# Binder design review: a DinB family protein from Aestuariibaculum

Target sequence: MKITDLHDTEYNPFYATYIGMIPKDRTLLEGFEKGAEEVVTFFKAIPEDKLNYAYAEDKWSVKDVFQHIIDTERVFQYRCFCIARHDKTLLPSYDENAYALPAQASAKSIDALLEEFSAVRQSFIVLLKSLSAADLQQEGNANNSPITARATAFIVLGHALWHMDVIKNRYLQ

Starting binder sequence: MTAYERRMKRYRDAFLEYLERHPEADNFSASFTAVRSRLMREYGANDILTDKEGLEFYNAARAAFRRSMRRNGISRMR

The predicted pose of the binder on its target:
């Protein structure tokens, strides 16, 4: 299953920015497996003195952004799981900014964040391997909008890529 | 003004400005994504719209887009 198999009717245009980050030749599972290596390599390469850096007083630090990547994957994995199980429950929205403060990512070591990311990603990879093509094409409702199980998974890939691009261009320059 | 109100105003105003500059626009998803992507790059990670706010902006932007099409004599959205 490739990103080119995903129709733009399977997700709200709000998520299109993330979908557009994904290389067109990637399969879903390849994206998750190679993407895990890319995330780990990227954050391991960030200098220690940049991990708690923010380019302005009211902006997230690098660790805050990494925690947000992880938190988003947790939420979207749950959406993917429910929708792939044919659950038609109206799944709630969430406030990403409200999660950042209690997460206290700046107090975590980079090794702790890498461990959390790897555990969450491996859980999602195991879920995706267990799902049929028909399960992945199931439509549900999250954040008051129709979305397919595979769309939730592809959004996670693009979301991580987008935020890593932000760190590269706004924090490391 | 709350962080929510500030974000919503920025996105709403930017989309209205885009519509003024593009009276020929007939593809909502392309117009919406262009404005959203620009503002996301400009304002950074912790000032992007939340999941809920994104849907609120989407609904407001779609209504504004339909008004712009009617105002400019465009009868079919692509």
């Amino acid at each position: 299953m490739k990103i080119t198999d995903l129709h733009d009717t399977e997700y709200n245009p709000f998520y299109a920015t993330y979908i557009g980050m994904i290389p067109k030749d990637r399969t879903l599972l390849e994206g998750f497996e190679k993407g895990a290596e890319e995330v780990v390599t990227f954050f391991k390469a960030i200098p220690e003195d940049k991990l708690n850096y923010a380019y302005a007083e009211d902006k997230w630090s690098v660790k805050d952004v990494f925690q947000h990547i992880i938190d988003t994957e947790r939420v979207f994995q749950y959406r993917c799981f429910c929708i792939a199980r044919h659950d038609k429950t109206l799944l709630p929205s969430y406030d990403e900014n409200a999660y950042a403060l209690p997460a206290q990512a700046s107090a975590k070591s980079i090794d702790a964040l890498l461990e959390e990311f790897s555990a969450v990603r491996q859980s999602f990879i195991v879920l995706l391997k267990s799902l049929s093509a028909a399960d992945l094409q199931q439509e549900g409702n999250a954040n008051n909008s129709p979305i397919t199980a595979r769309a939730t998974a592809f959004i996670v890939l693009g979301h991580a890529l987008w935020h890593m691009d932000v760190i590269k261009n706004r924090y490391l320059q | 003004m709350t962080a929510y109100e500030r974000r919503m105003k920025r996105y709403r105003d930017a989309f209205l400005e885009y519509l003024e500059r593009h009276p020929e626009a007939d593809n909502f998803s392309a117009s919406f994504t262009a404005v959203r992507s620009r503002l996301m790059r400009e304002y950074g990670a912790n000032d992007i719209l939340t999941d809920k706010e994104g849907l609120e902006f989407y609904n407001a932007a779609r209504a504004a887009f339909r008004r712009s099409m009617r105002r400019n004599g465009i009868s079919r959205m692509r």

All structures and effects on binding described here were predicted by computer, not measured.

## Round 1: T33I/D51E/L55Q

T33I/D51E/L55Q was predicted to stabilize the complex and became the working design. On the binder's second helix, I33 kept threonine's contact with target A16 and also reached P13, a good nonpolar match. On the third helix, E51 retained aspartate's salt bridge to target R79 and hydrogen bond to Y15, while trading a side-chain hydrogen bond to N143 for packing against F76. Nearby Q55 only grazed target N144, where leucine had packed. The added reach at 33 and 51 may explain the gain.

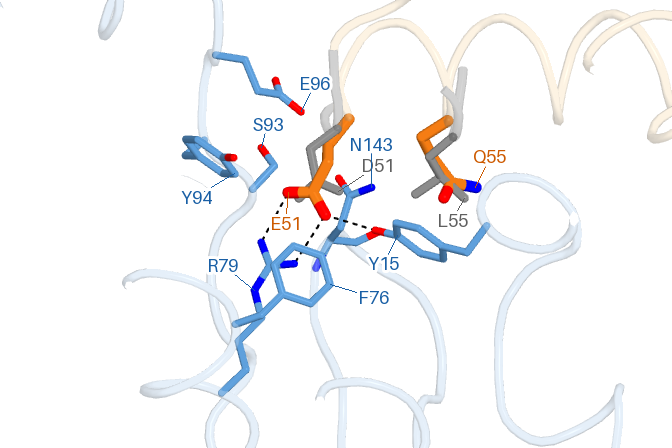
D51E and L55Q near target Y15, R79 and N143, with old side chains gray, new ones orange and target residues blue. The close-ups each come from a single predicted structure, whose polar contacts are dashed; a bond that most other predictions lack is treated as absent in the text.

## Round 2: G44L/N46F/E51Q

Predicted binding after G44L/N46F/E51Q was far worse than that of the working design, and the changes were dropped. No reliable pose emerged. Phenylalanine could not supply the side-chain hydrogen bonds that binder loop residue N46 had made to the backbone of target D58 and W60. Leucine may have restricted the loop at 44, and glutamine removed the charge facing target R79.

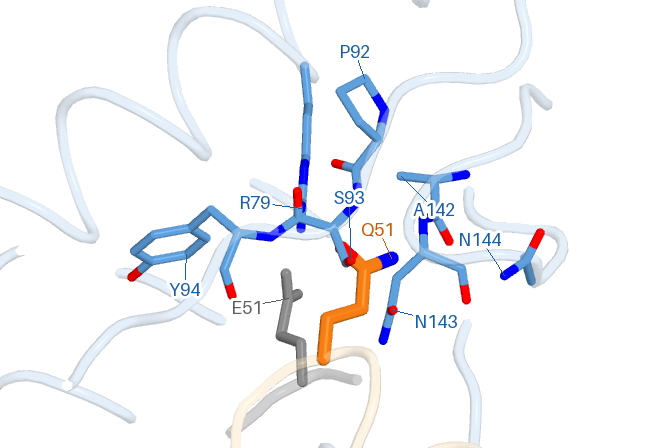
E51Q laid onto the earlier design's pose, near target R79, Y94 and N143.

## Round 3: I33T/K52M

I33T/K52M was computed to be unfavorable and was set aside. T33 still touched target A16 but lost P13, and binder E51 lost its contact with target F76. Methionine at 52, like lysine, only brushed target S93 and N143, so the smaller, more polar residue at 33 seemed the likelier cause.

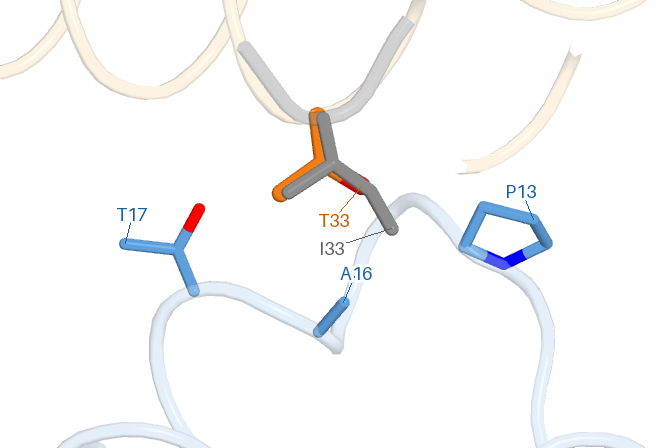
I33T beside target P13, A16 and T17.

## Round 4: M40V/N46S/I48V

M40V/N46S/I48V greatly weakened predicted binding and was discarded. On the second helix, M40 had spanned target T17, Y18 and W162, whereas valine reached only W162. In the loop, S46 lost asparagine's hydrogen bonds to the target backbone, and V48 nearly lost isoleucine's contact with W162. All three replacements were apparently too short to fill this part of the interface.

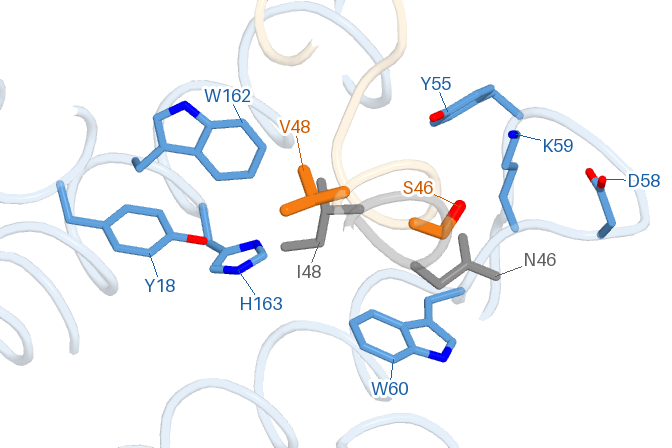
N46S and I48V near target D58, K59, W60 and W162.

## Round 5: Y4K/K52R

Y4K/K52R was expected to stabilize the complex, and both changes entered the working design. Where lysine had scarcely met the target, R52 hydrogen-bonded to target S93 and lay against S93 and Y94. Arginine's longer side chain and flat, donor-rich tip plausibly suited that loop. Position 4, on the first helix, made no steady target contact either way.

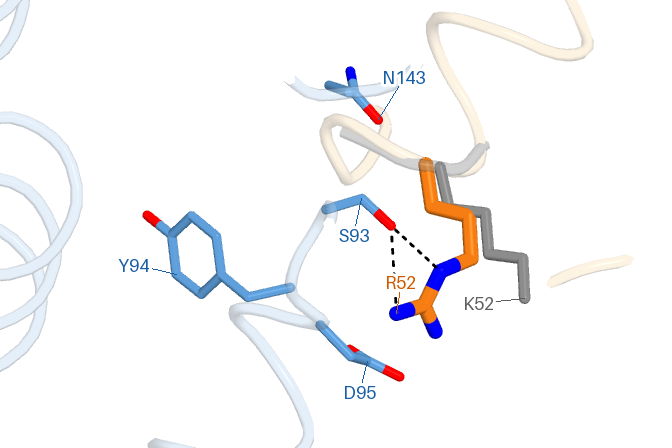
K52R beside target S93, Y94 and D95.

## Round 6: R7Q/M40L/E51Q

Modelled binding after R7Q/M40L/E51Q fell far below that of the working design, which was retained. L40 kept target W162 but lost T17 and Y18, as valine had, suggesting that branched side chains could not match methionine's reach. Q51 still hydrogen-bonded to target Y15 but lost the R79 salt bridge and the backbone hydrogen bonds. Binder R7 had only skimmed target N97, so its replacement probably mattered less.

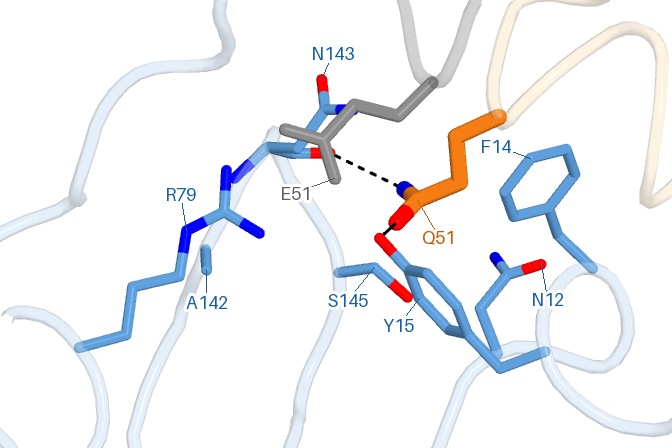
E51Q near target Y15, R79 and N143.

## Round 7: S29L/E51W

S29L/E51W was predicted to be highly unfavorable and was rejected. The binder could not be placed with confidence, leaving no new contacts to interpret. A bulky tryptophan may have been unable to fit where glutamate met target Y15 and R79. Leucine also added bulk on the second helix, where S29 had lightly touched target P13.

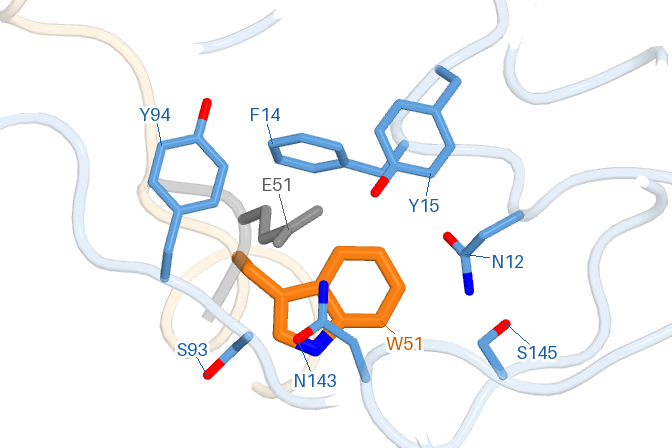
E51W near target F14, Y15, Y94 and N143.

## Round 8: S37L/Q55D

S37L/Q55D sharply weakened computed binding and was not kept. Again, the pose was uncertain. Leucine could not reproduce the hydrogen bond from S37, on the second helix, to target T17, and may have crowded that spot. Aspartate put a shorter, charged side chain where Q55 had come to rest against target N144. Either change could have been responsible.

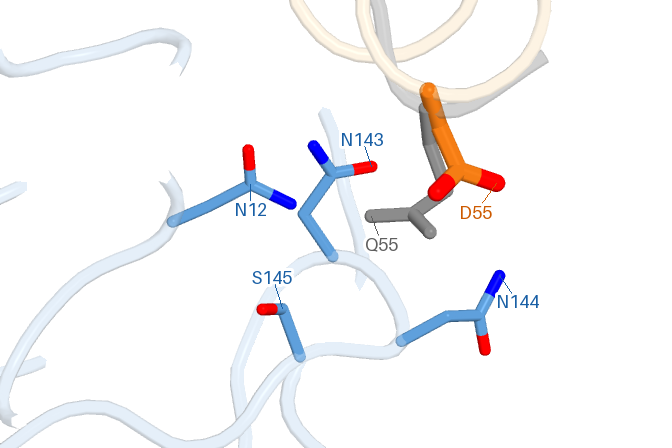
Q55D near target N143, N144 and S145.

## Round 9: D47S/R52K

D47S/R52K destabilized the modelled complex, so the working design stood. In the binder loop, S47 lost aspartate's salt bridge to target K59 and made no steady contact in its place. K52 gave up arginine's hydrogen bond to target S93 and packing against Y94. This agreed with round 5, although the lost salt bridge could also have contributed.

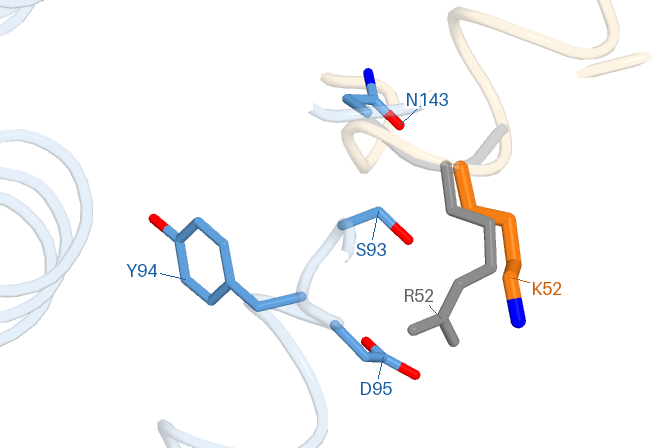
R52K beside target S93, Y94 and N143.

## Round 10: F32I/D47H

After F32I/D47H, binding was predicted to be far poorer than the working design's, and the pair was dropped. On the second helix, F32 had covered target P13 and F14, but isoleucine reached only P13, which neighbouring I33 no longer touched. H47 packed against and hydrogen-bonded to target K59, without aspartate's complementary charge. Losing both an aromatic contact and a salt bridge probably explained the decline.

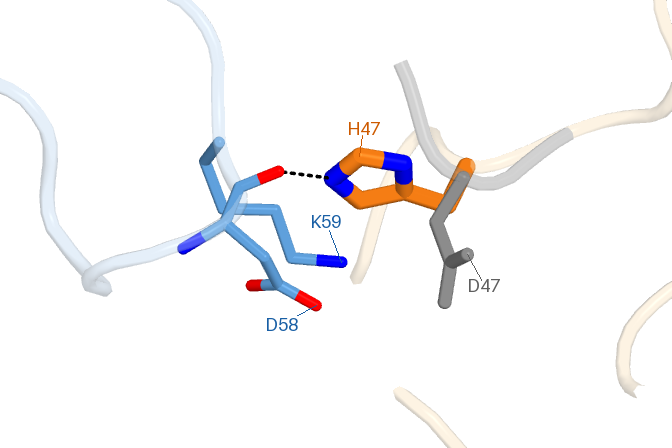
D47H beside target D58 and K59.

## Round 11: I33Y/Q55H

I33Y/Q55H had essentially no predicted effect and was not adopted. Y33 kept target A16 and exchanged P13 for T17. H55 stayed against target N144 and added a hydrogen bond to S145. Both positions appeared to accept a ring, though a gain at one might have masked a loss at the other.

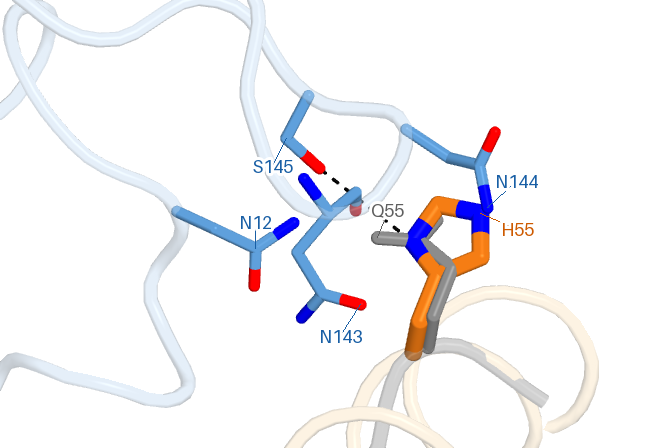
Q55H near target N143, N144 and S145.

## Round 12: H22N/R36N

H22N/R36N strengthened predicted binding and was carried into the working design. The contacts did not readily explain why. Loop position 22 had no steady target contact, and N36, on the second helix, lost arginine's packing against target F14 and hydrogen bond to its backbone. Binder L49 and E51 did gain packing against target F14 and Y15, respectively, so removing the long arginine may have let them settle closer.

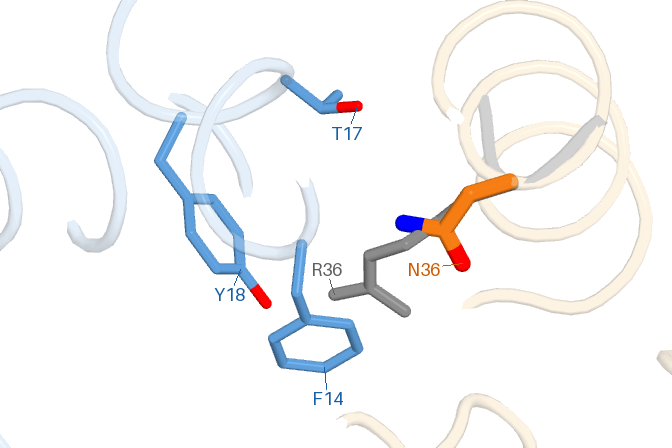
R36N near target F14, T17 and Y18.

## Round 13: I48G/E51D

I48G/E51D was computed to destabilize the complex and was set aside. Glycine removed the side chain that had rested on target W162 and probably loosened the binder loop. D51 preserved the salt bridge to target R79 but no longer packed against Y15 or S93, and binder R52 lost contact with target Y94. The acidic charge alone did not preserve the surrounding fit.

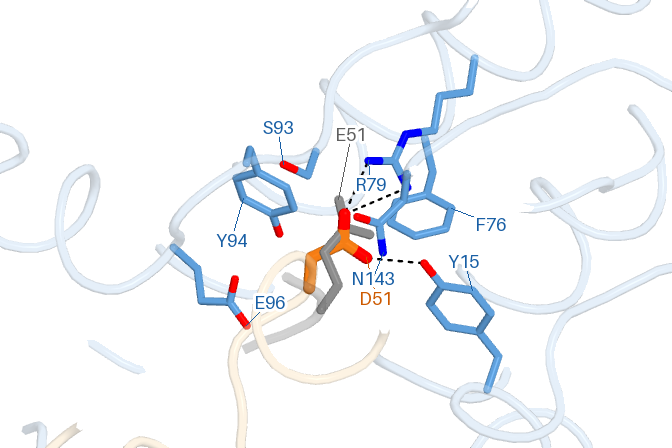
E51D near target Y15, R79, S93 and Y94.

## Round 14: A45V/E51Q

Expected binding after A45V/E51Q was on par with that of the working design, which stayed in place. In the loop, V45 packed against target K59 and Y171, where alanine had made only glancing contacts. Q51 lost its hydrogen bond to target Y15, but replaced the R79 salt bridge with a hydrogen bond and kept its backbone bonds to E96 and N143. A charge at 51 was therefore not indispensable. Valine may have compensated, or glutamine may have eased repulsion from target E96.

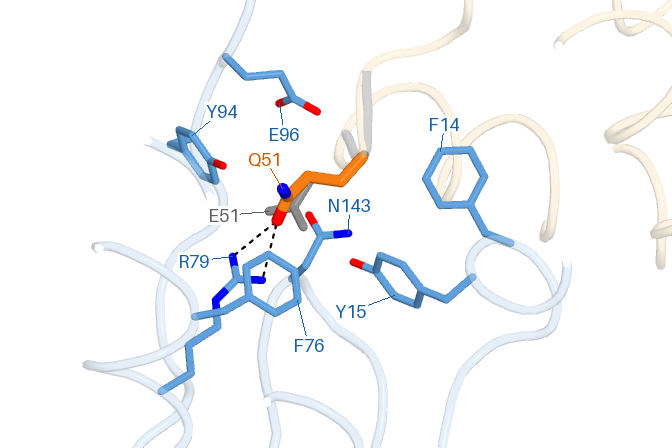
E51Q near target Y15, R79, E96 and N143.

## Round 15: F32D/E42W

F32D/E42W was strongly unfavorable in the prediction and was discarded. D32 lost target F14 and hardly reached P13, while binder L49 and Y58 lost target F14 and N12, respectively. At the end of the second helix, W42 kept the backbone hydrogen bond to target R170 and added nothing. Placing a small, charged group at a nonpolar patch was the more likely problem.

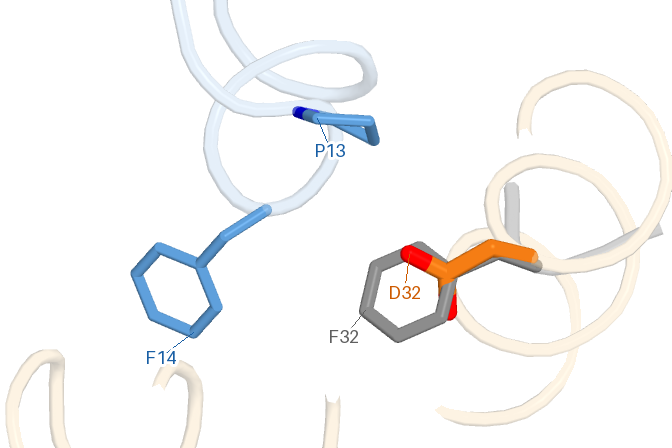
F32D beside target P13 and F14.

## Round 16: D47A/E51M

D47A/E51M greatly weakened modelled binding and was rejected. A47 lost the salt bridge to target K59. M51 packed widely, including against target F14, Y15, F76 and H159, but gave up the R79 salt bridge and Y15 hydrogen bond. Binder L49 and Q55 also lost their packing. The new nonpolar contacts evidently did not offset these losses.

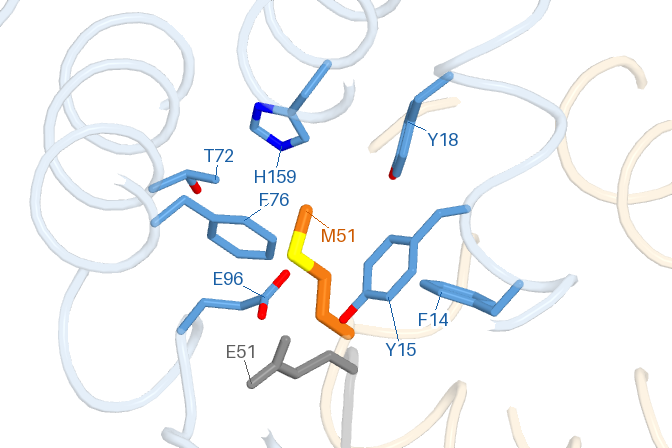
M51, introduced by E51M, among target F14, Y15, F76 and H159.

## Round 17: F32L/L49V/E51D

F32L/L49V/E51D was predicted to destabilize the complex and was not carried forward. L32, like isoleucine earlier, held target P13 but missed F14. In the loop, V49 preserved leucine's contact with F14. D51 kept the salt bridge to target R79 but lost packing against Y15, S93 and N143. Reduced coverage at 32 and 51 was a plausible cause.

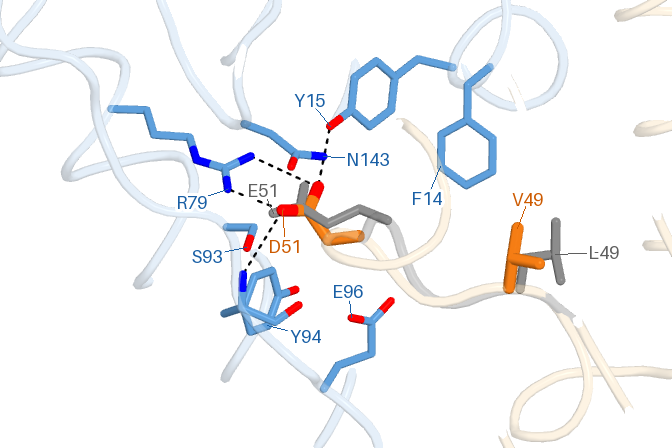
E51D and L49V near target F14, Y15 and R79.

## The final design

The best design was the one from round 12, carrying Y4K/H22N/T33I/R36N/D51E/K52R/L55Q. It had a confidently modelled interface and was predicted to bind far better than the starting binder.

Final binder sequence: MTAKERRMKRYRDAFLEYLERNPEADNFSASFIAVNSRLMREYGANDILTEREGQEFYNAARAAFRRSMRRNGISRMR

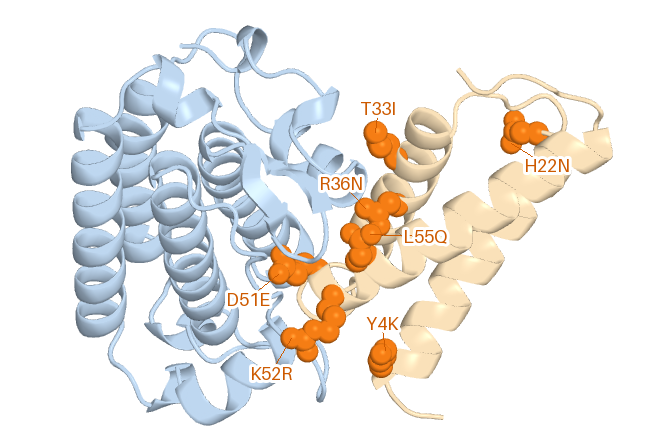
The final complex, with the target pale blue, the binder pale orange and side chains that differ from the start shown as orange spheres.

## What the predictions favor

Because changes always came in groups, each preference is an inference. On the second helix, the predictions favor phenylalanine at 32 over target P13 and F14, isoleucine at 33 against P13 and A16, and a small hydrogen-bonding residue at 37 facing T17. Methionine at 40 bridged target T17, Y18 and W162, and position 36 did not need arginine.

In the binder loop, they favor asparagine at 46 for the backbone of target D58 and W60, aspartate at 47 for K59, and nonpolar side chains at 48 and 49 for W162 and F14.

On the third helix, they favor glutamate at 51 to engage target Y15 and R79, with glutamine tolerated only in the variant that also carried V45. Arginine at 52 suited target S93 and Y94, while glutamine or histidine at 55 fitted beside N144.

The predictions argue against removing the ring at 32, shortening 40 or 48, replacing the polar partners at 37, 46 and 47, or putting a large nonpolar residue at 51.